Mutations in a minibinder against a bacterial ASCH domain-containing protein

Target, a bacterial ASCH domain-containing protein: MRAISLWQPWASAMAFGHKTIETRSWSTDYRGPLAIHAAKRWTGEERRLSACFAEWFGAPELLTPPRGCIVAVLELYGCESTESLETIATKEQLLGDYGEGRFAWRTRNLLKLPDPIAYRGAQGFFRVPDSLLNEAIGR

Starting binder: DKFKKIVKEAYNIIERLANKFGKGSKDDKKKMEKVIKYSEKKLKEIANSDATLRDLIDVLLSDDFFNEFEKYMSKSQALKILKELILFLASLIQ

A model of the two together, with the target as the first chain:
């Protein structure tokens, strides 16, 4: 399965369904299953933002979010220029970067992993074995 | 009281950024003064109530607050202010 990596708290914002659009500097023609990986990065800024999101979403799990892990699987079903978007909810806009020259990756069919899977991430698309994800999802 | 000081600092962040955005023209300055006045009114109401930090977060990150800012500034400018307020609110948490 293809995967992308996000910093926390953005990865968990997607995994809890608060963030359904991922914004990137690059477009893709890929449509289909996509694993969401939470990066290992954890500076004071990410920690404080995660704590703010815990309060904002009413989700205390965001105080100690998973890192270096696959956290969710979803469907990538659209990729549009951020400049072509007419109406995006304020919450979505606060959870991404909708500047010029960027792309909105639309997602649906979120399945949060009950137990995050430790996995090394990479920049751009990377591969996670389907067998690893099928076991976690199938339990 | 600590909550009134938190609310005042949120206002100061808005005022600083709005004043920065208003440097471009006399018209922009007048628009930013309206944003500052709106923000002062809303934040004084919160400061003089029994509101909590959660209530402050809900107001500052509301559609109403964002939509009012968008009357007088670009979407990019309004989002910049709101993202700075998120960072400030995050800084209050240990």
């Amino acid at each position: 399965m293809r995967a992308i990596s996000l910093w926390q708290p953005w990865a968990s914002a997607m995994a809890f369904g608060h963030k359904t659009i991922e914004t990137r500097s690059w477009s893709t023609d890929y449509r289909g299953p996509l694993a969401i990986h939470a990066a290992k990065r954890w500076t004071g800024e990410e920690r404080r933002l995660s704590a703010c999101f815990a309060e904002w979403f009413g989700a205390p799990e965001l105080l100690t979010p998973p890192r270096g892990c696959i956290v969710a699987v979803l469907e990538l079903y659209g990729c549009e220029s951020t400049e072509s978007l007419e109406t995006i909810a304020t919450k979505e806009q606060l959870l991404g970067d909708y500047g010029e020259g960027r792309f909105a990756w639309r997602t649906r069919n979120l399945l949060k992993l009950p137990d995050p899977i430790a996995y090394r991430g990479a920049q751009g698309f990377f591969r996670v074995p389907d067998s690893l994800l099928n076991e976690a999802i199938g339990r | 009281d600590k909550f009134k000081k938190i609310v005042k600092e949120a206002y100061n962040i808005i005022e600083r950024l709005a004043n920065k955005f208003g440097k471009g023209s006399k018209d922009d300055k007048k628009k930013m003064e309206k944003v500052i006045k709106y923000s002062e009114k809303k934040l004084k109401e919160i400061a003089n109530s029994d509101a909590t930090l959660r209530d402050l977060i809900d107001v500052l990150l509301s559609d109403d607050f964002f939509n009012e800012f968008e009357k007088y500034m670009s979407k990019s400018q309004a989002l910049k202010i709101l993202k700075e307020l998120i960072l400030f609110l995050a800084s209050l948490i240990q």

Binding was never measured; all structures and outcomes described here are computed predictions.

1. With lysine in place of binder Ile93, predicted recognition of the target was poorer than for the starting design, which remained the incumbent. Ile93, in a loop, had rested against target Ala51 and Cys52. The candidate could not be placed reliably, leaving the cause unclear.

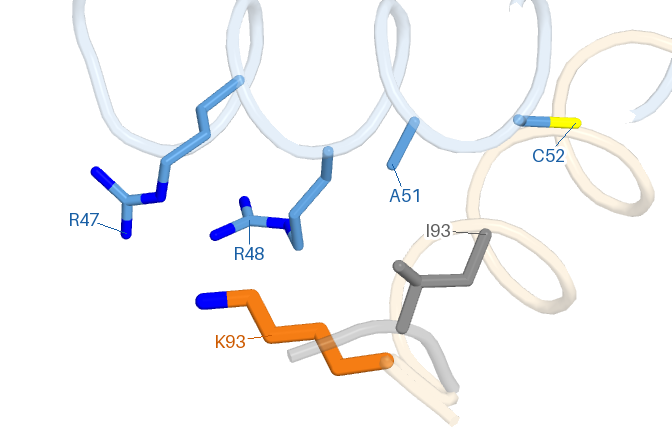
Lysine (orange) in place of binder Ile93 (gray), with target Arg47, Arg48, Ala51 and Cys52 in blue. Throughout, dashed lines are the polar contacts of just the one model drawn; a bond that most other predictions lack is treated as absent in the text.

2. Binding was modelled for phenylalanine in place of binder Val59, glutamate in place of Leu87 and aspartate in place of Gln94, which together hurt it. Val59 had lacked a steady partner, Leu87 had grazed target Leu49, and the Gln94 backbone had hydrogen-bonded to target Arg47. No dependable arrangement emerged, and no mutation could be singled out.

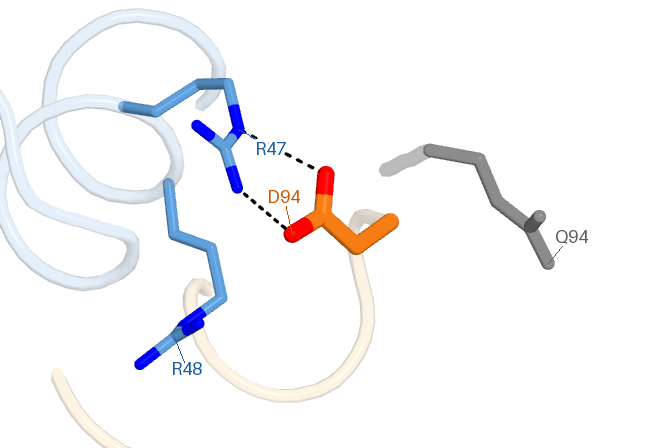
Aspartate in place of binder Gln94, with target Arg47 and Arg48.

3. Owing to valine in place of binder Ile86, the predicted complex weakened. Ile86, in helix 5, had packed against target Leu94, whereas the candidate's position was uncertain. Valine is one carbon smaller and may have underfilled this hydrophobic contact.

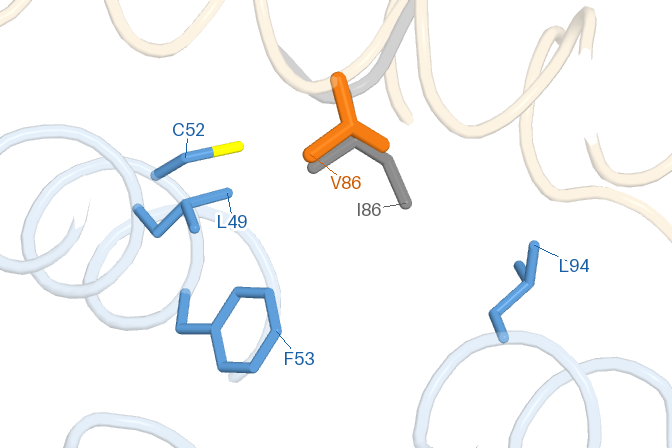
Valine in place of binder Ile86, overlaid on the earlier pose, with target Leu49, Cys52, Phe53 and Leu94.

4. With methionine in place of Ile57, the binder was expected to outbind the incumbent by far. Both side chains reached from helix 3 to target Glu55 and Trp56, but flexible, unbranched methionine perhaps allowed better seating. Binder Asp63 gained a hydrogen bond to the backbone of target Thr90, and binder Ala90 now met target Cys52. This candidate became the incumbent.

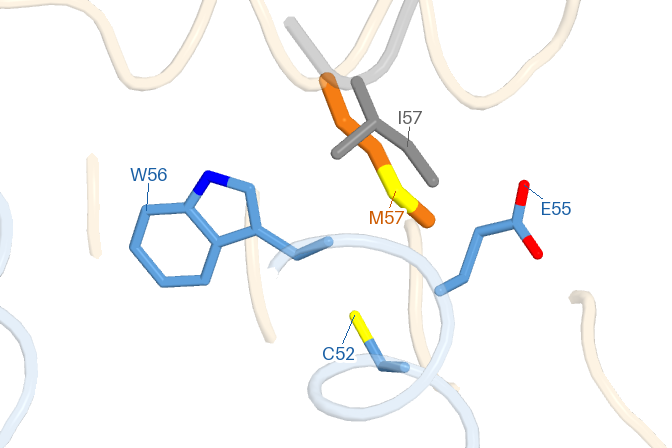
Methionine in place of binder Ile57, with target Cys52, Glu55 and Trp56.

5. In the candidate with arginine in place of binder Lys75, predicted recognition was far poorer. Lysine had brushed target Leu85 and Gln93; arginine brushed these and Glu86, while binder Phe66 gained contact with target Gln93. These small changes did not explain the decline.

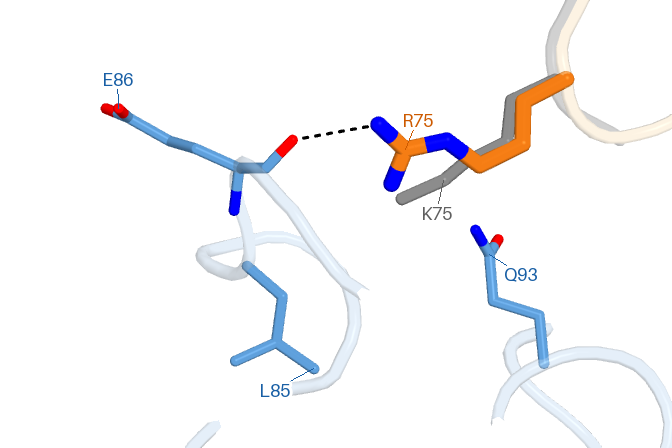
Arginine in place of binder Lys75, with target Leu85, Glu86 and Gln93.

6. Binding was modelled for phenylalanine in place of binder Leu61, which helped it greatly. This helix 3 position still lay against target Trp56 and Leu94, whose hydrophobic surfaces the larger aromatic ring probably covered more fully. Binder Phe66 gained packing with target Gln93, and binder Arg54 lost packing with target Glu55. The candidate, carrying Met57 and Phe61, became the incumbent.

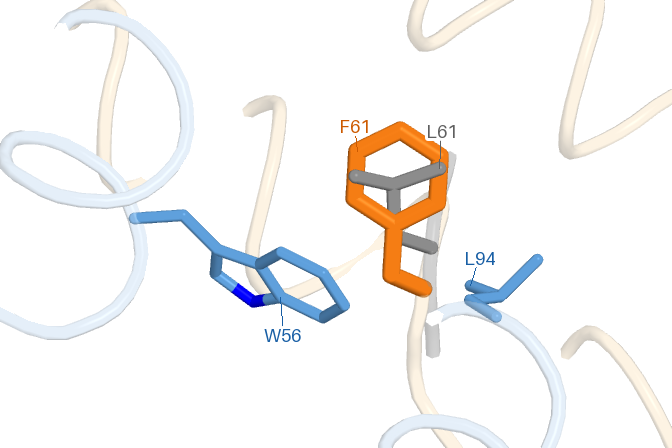
Phenylalanine in place of binder Leu61, with target Trp56 and Leu94.

7. Owing to arginine in place of binder Phe61, glutamate in place of Leu79 and arginine in place of Ile86, the predicted complex weakened sharply. Phe61 had covered target Trp56 and Leu94, Leu79 had met target Gln93, and Ile86 had touched target Phe53 and Leu94. Charges on this nonpolar face plausibly disrupted it, although no reliable structure showed how.

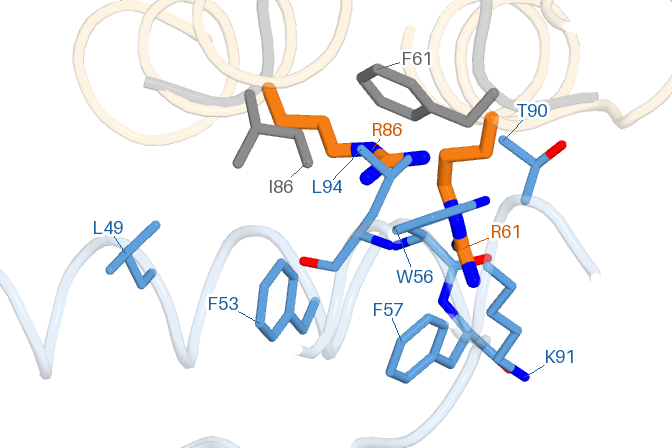
Arginines in place of binder Ile86 and Phe61, overlaid on the earlier pose, with target Phe53, Trp56 and Leu94.

8. With tyrosine in place of Phe66, the binder was expected to track the incumbent closely. The ring, in helix 4, stayed against target Thr90 but left Gln93, suggesting that the latter contact was dispensable. The incumbent was retained.

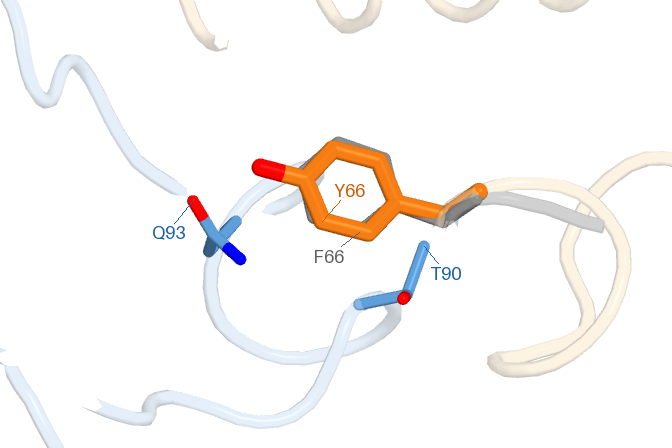
Tyrosine in place of binder Phe66, with target Thr90 and Gln93.

9. In the candidate with only arginine in place of binder Phe61, predicted recognition was far poorer. Arginine still lay against target Trp56 and hydrogen-bonded to the Glu55 and Trp56 backbones, but lost Leu94. Binder Leu82 and Ile86 now met target Trp56, and binder Arg54 formed a salt bridge with target Glu55, while binder Asp63 and Phe66 lost their respective links to target Thr90 and Gln93. The new contacts apparently could not replace the old.

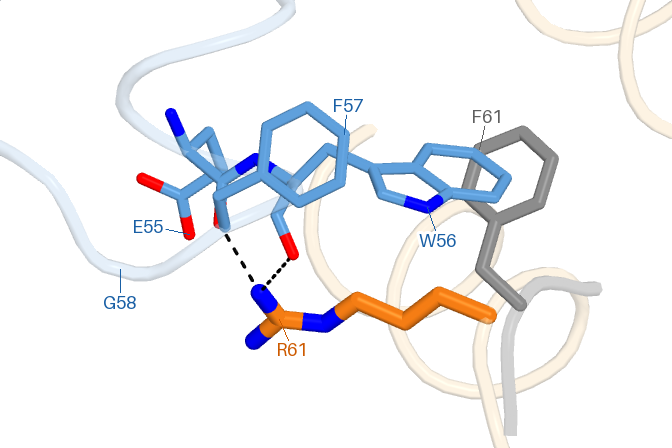
Arginine in place of binder Phe61, with the old binder overlaid on the new pose beside target Glu55, Trp56, Phe57 and Gly58.

10. Binding was modelled for histidine in place of binder Arg54 and glycines in place of Phe61 and Asp63, which together hurt it severely. Arg54 had hydrogen-bonded to the backbone of target Trp56, Phe61 had packed against Trp56 and Leu94, and Asp63 had bonded to target Thr90. Glycine has no side chain for such contacts, but the candidate's placement was uncertain and the individual effects were inseparable.

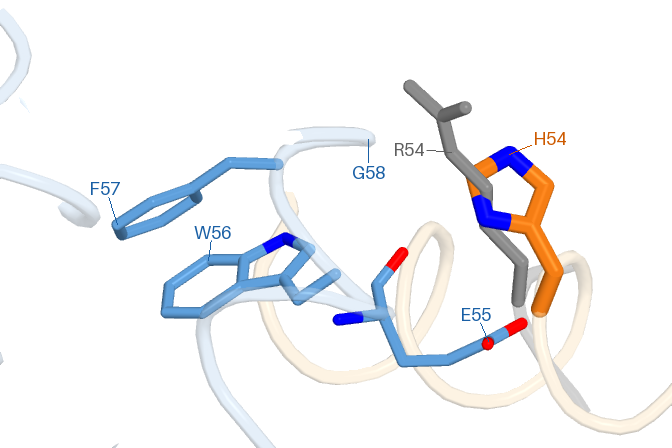
Histidine in place of binder Arg54, overlaid on the earlier pose, with target Glu55, Trp56, Phe57 and Gly58.

11. With arginine in place of binder Lys75, now alongside Phe61, the predicted complex stayed about as strong as before. Glancing contacts with target Leu85 and Gln93 gave way to hydrogen bonds to the Thr82 and Leu85 backbones. The incumbent stood, but the contrast with candidate 5 suggested that this mutation's effect depended on the rest of the binder.

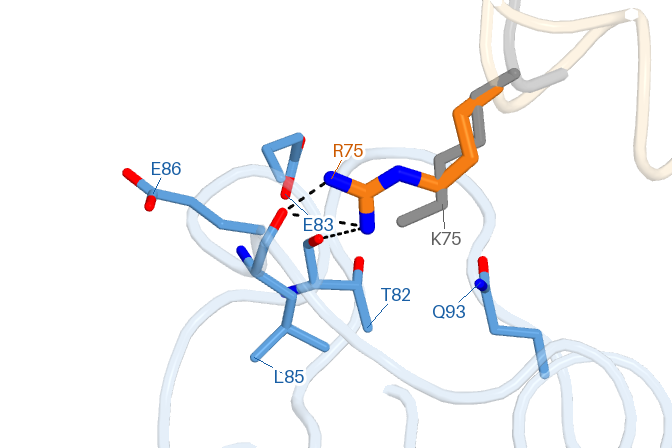
Arginine in place of binder Lys75, with target Thr82, Leu85 and Gln93.

12. With threonine in place of Phe66, the binder was expected to fall far short of the incumbent. Threonine hydrogen-bonded to target Thr90 but gave up the packing against Thr90 and Gln93. Since tyrosine had been tolerated, a broad ring over Thr90 seemed worth more than this bond.

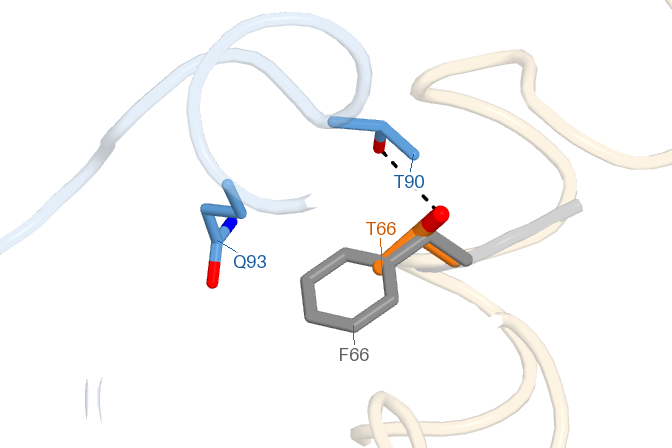
Threonine in place of binder Phe66, with target Thr90 and Gln93.

13. In the candidate with tyrosine in place of binder Leu79, predicted recognition was far poorer. Tyrosine kept target Gln93, reached Asp97 and Tyr98, and hydrogen-bonded to the Gly96 backbone. However, binder Leu82 and Lys83 lost their packing against target Leu94, as did binder Phe66 against target Thr90. The bulky ring may have pried apart more valuable contacts.

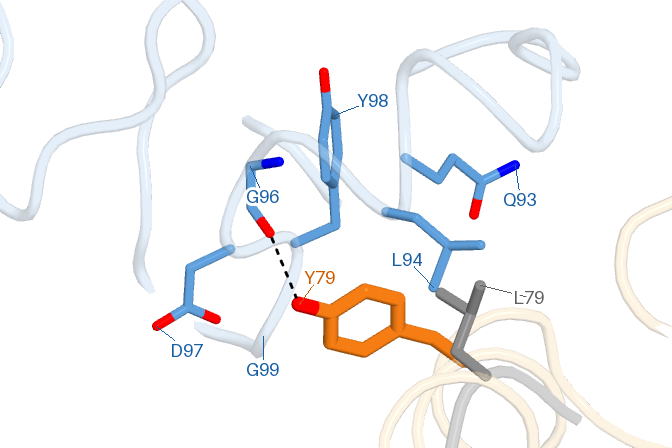
Tyrosine in place of binder Leu79, with target Gln93, Leu94, Gly96, Asp97 and Tyr98.

14. Binding was modelled for serine in place of binder Asp63, which hurt it greatly. Aspartate, in helix 4, had hydrogen-bonded to both the backbone and side chain of target Thr90. Serine only grazed that residue, probably being too short to reproduce the carboxylate's bonds.

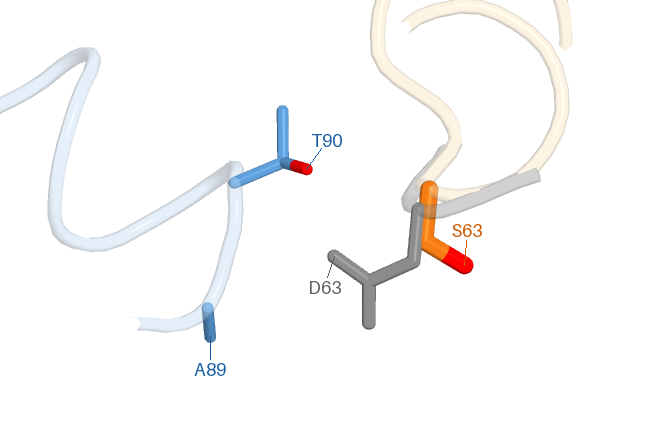
Serine in place of binder Asp63, with target Ala89 and Thr90.

15. Owing to glutamine in place of binder Ser62, the predicted complex weakened sharply. Either loop residue made only marginal contact with target Thr90, although binder Leu82 lost its packing against target Leu94. Local contacts did not explain the result; serine may have helped shape the turn between helices 3 and 4.

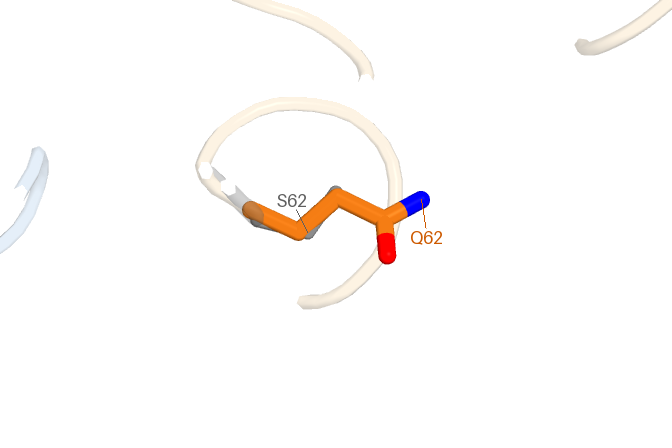
Glutamine in place of binder Ser62, with no target residue near enough to be drawn.

16. With aspartate in place of Leu79, the binder was expected to roughly match the incumbent, which was retained. Aspartate kept target Gln93, touched Tyr98 and bonded to its backbone, but approached the like charge of Asp97. Binder Asp58, Glu70 and Lys75 gained contacts with target Trp56, Thr87 and Leu85, respectively, while binder Phe66 and Gln94 lost theirs with target Gln93 and Arg47. Gains and losses apparently balanced.

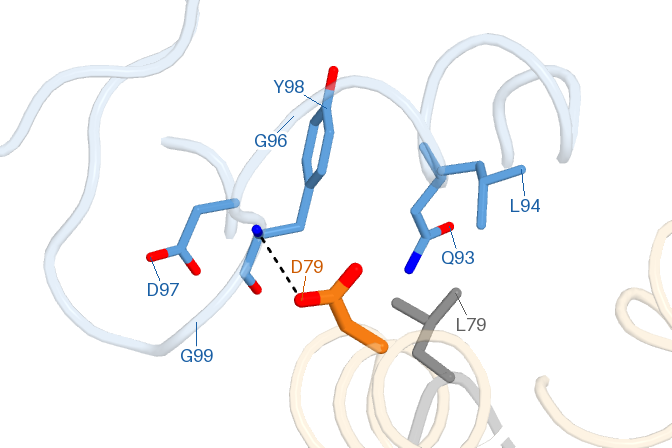
Aspartate in place of binder Leu79, with target Gln93, Asp97 and Tyr98.

17. In the candidate with tyrosine in place of binder Phe66, arginine in place of Lys75 and lysine in place of Ile93, predicted recognition was better. Tyr66 kept target Thr90 but not Gln93, and Arg75 replaced glancing contacts with a hydrogen bond to the backbone of target Thr82. Lys93 retained target Ala51 and Cys52, added Arg48 and formed a salt bridge with Glu55, which binder Leu53 now also touched. None of these mutations had helped singly, though Lys93 had been tried only in the starting design, so none could be credited alone. This candidate became the incumbent.

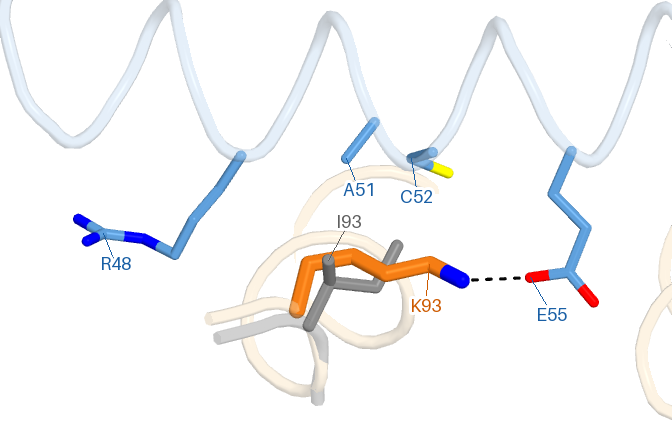
Lysine in place of binder Ile93, with target Arg48, Ala51, Cys52 and Glu55.

Candidate 17, carrying Met57, Phe61, Tyr66, Arg75 and Lys93, was the best overall and was predicted to bind far better than the starting design.

Final binder: DKFKKIVKEAYNIIERLANKFGKGSKDDKKKMEKVIKYSEKKLKEIANSDATLRDLMDVLFSDDFYNEFEKYMSRSQALKILKELILFLASLKQ

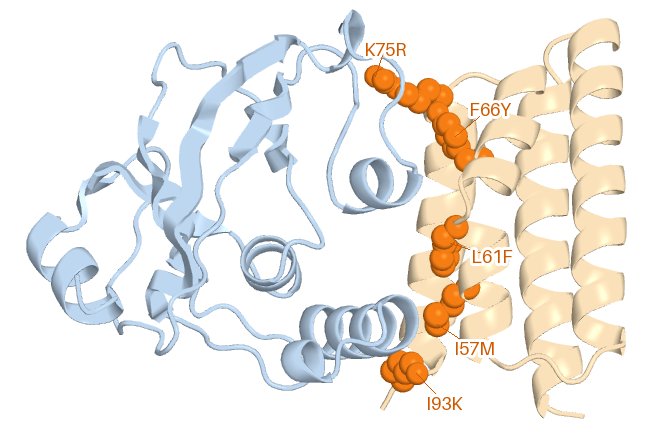
The final complex, with the target pale blue, the binder pale orange and side chains differing from the start as orange spheres.

Overall, the predictions favored a hydrophobic face over target Trp56 and Leu94, with methionine at binder position 57, phenylalanine at 61 and isoleucine rather than valine at 86. At target Thr90 they favored aspartate at binder position 63 and an aromatic ring at 66, with serine kept at 62. Binder Leu82, Lys83 and Ala90 also packed against the target but were never varied, while Arg75 and Lys93 suited only some backgrounds. The predictions disfavored arginine at binder position 61, small polar replacements at 63 or 66, and bulky tyrosine at 79, where leucine or aspartate served. New hydrogen bonds did not appear to compensate for losing hold of target Thr90 or Leu94.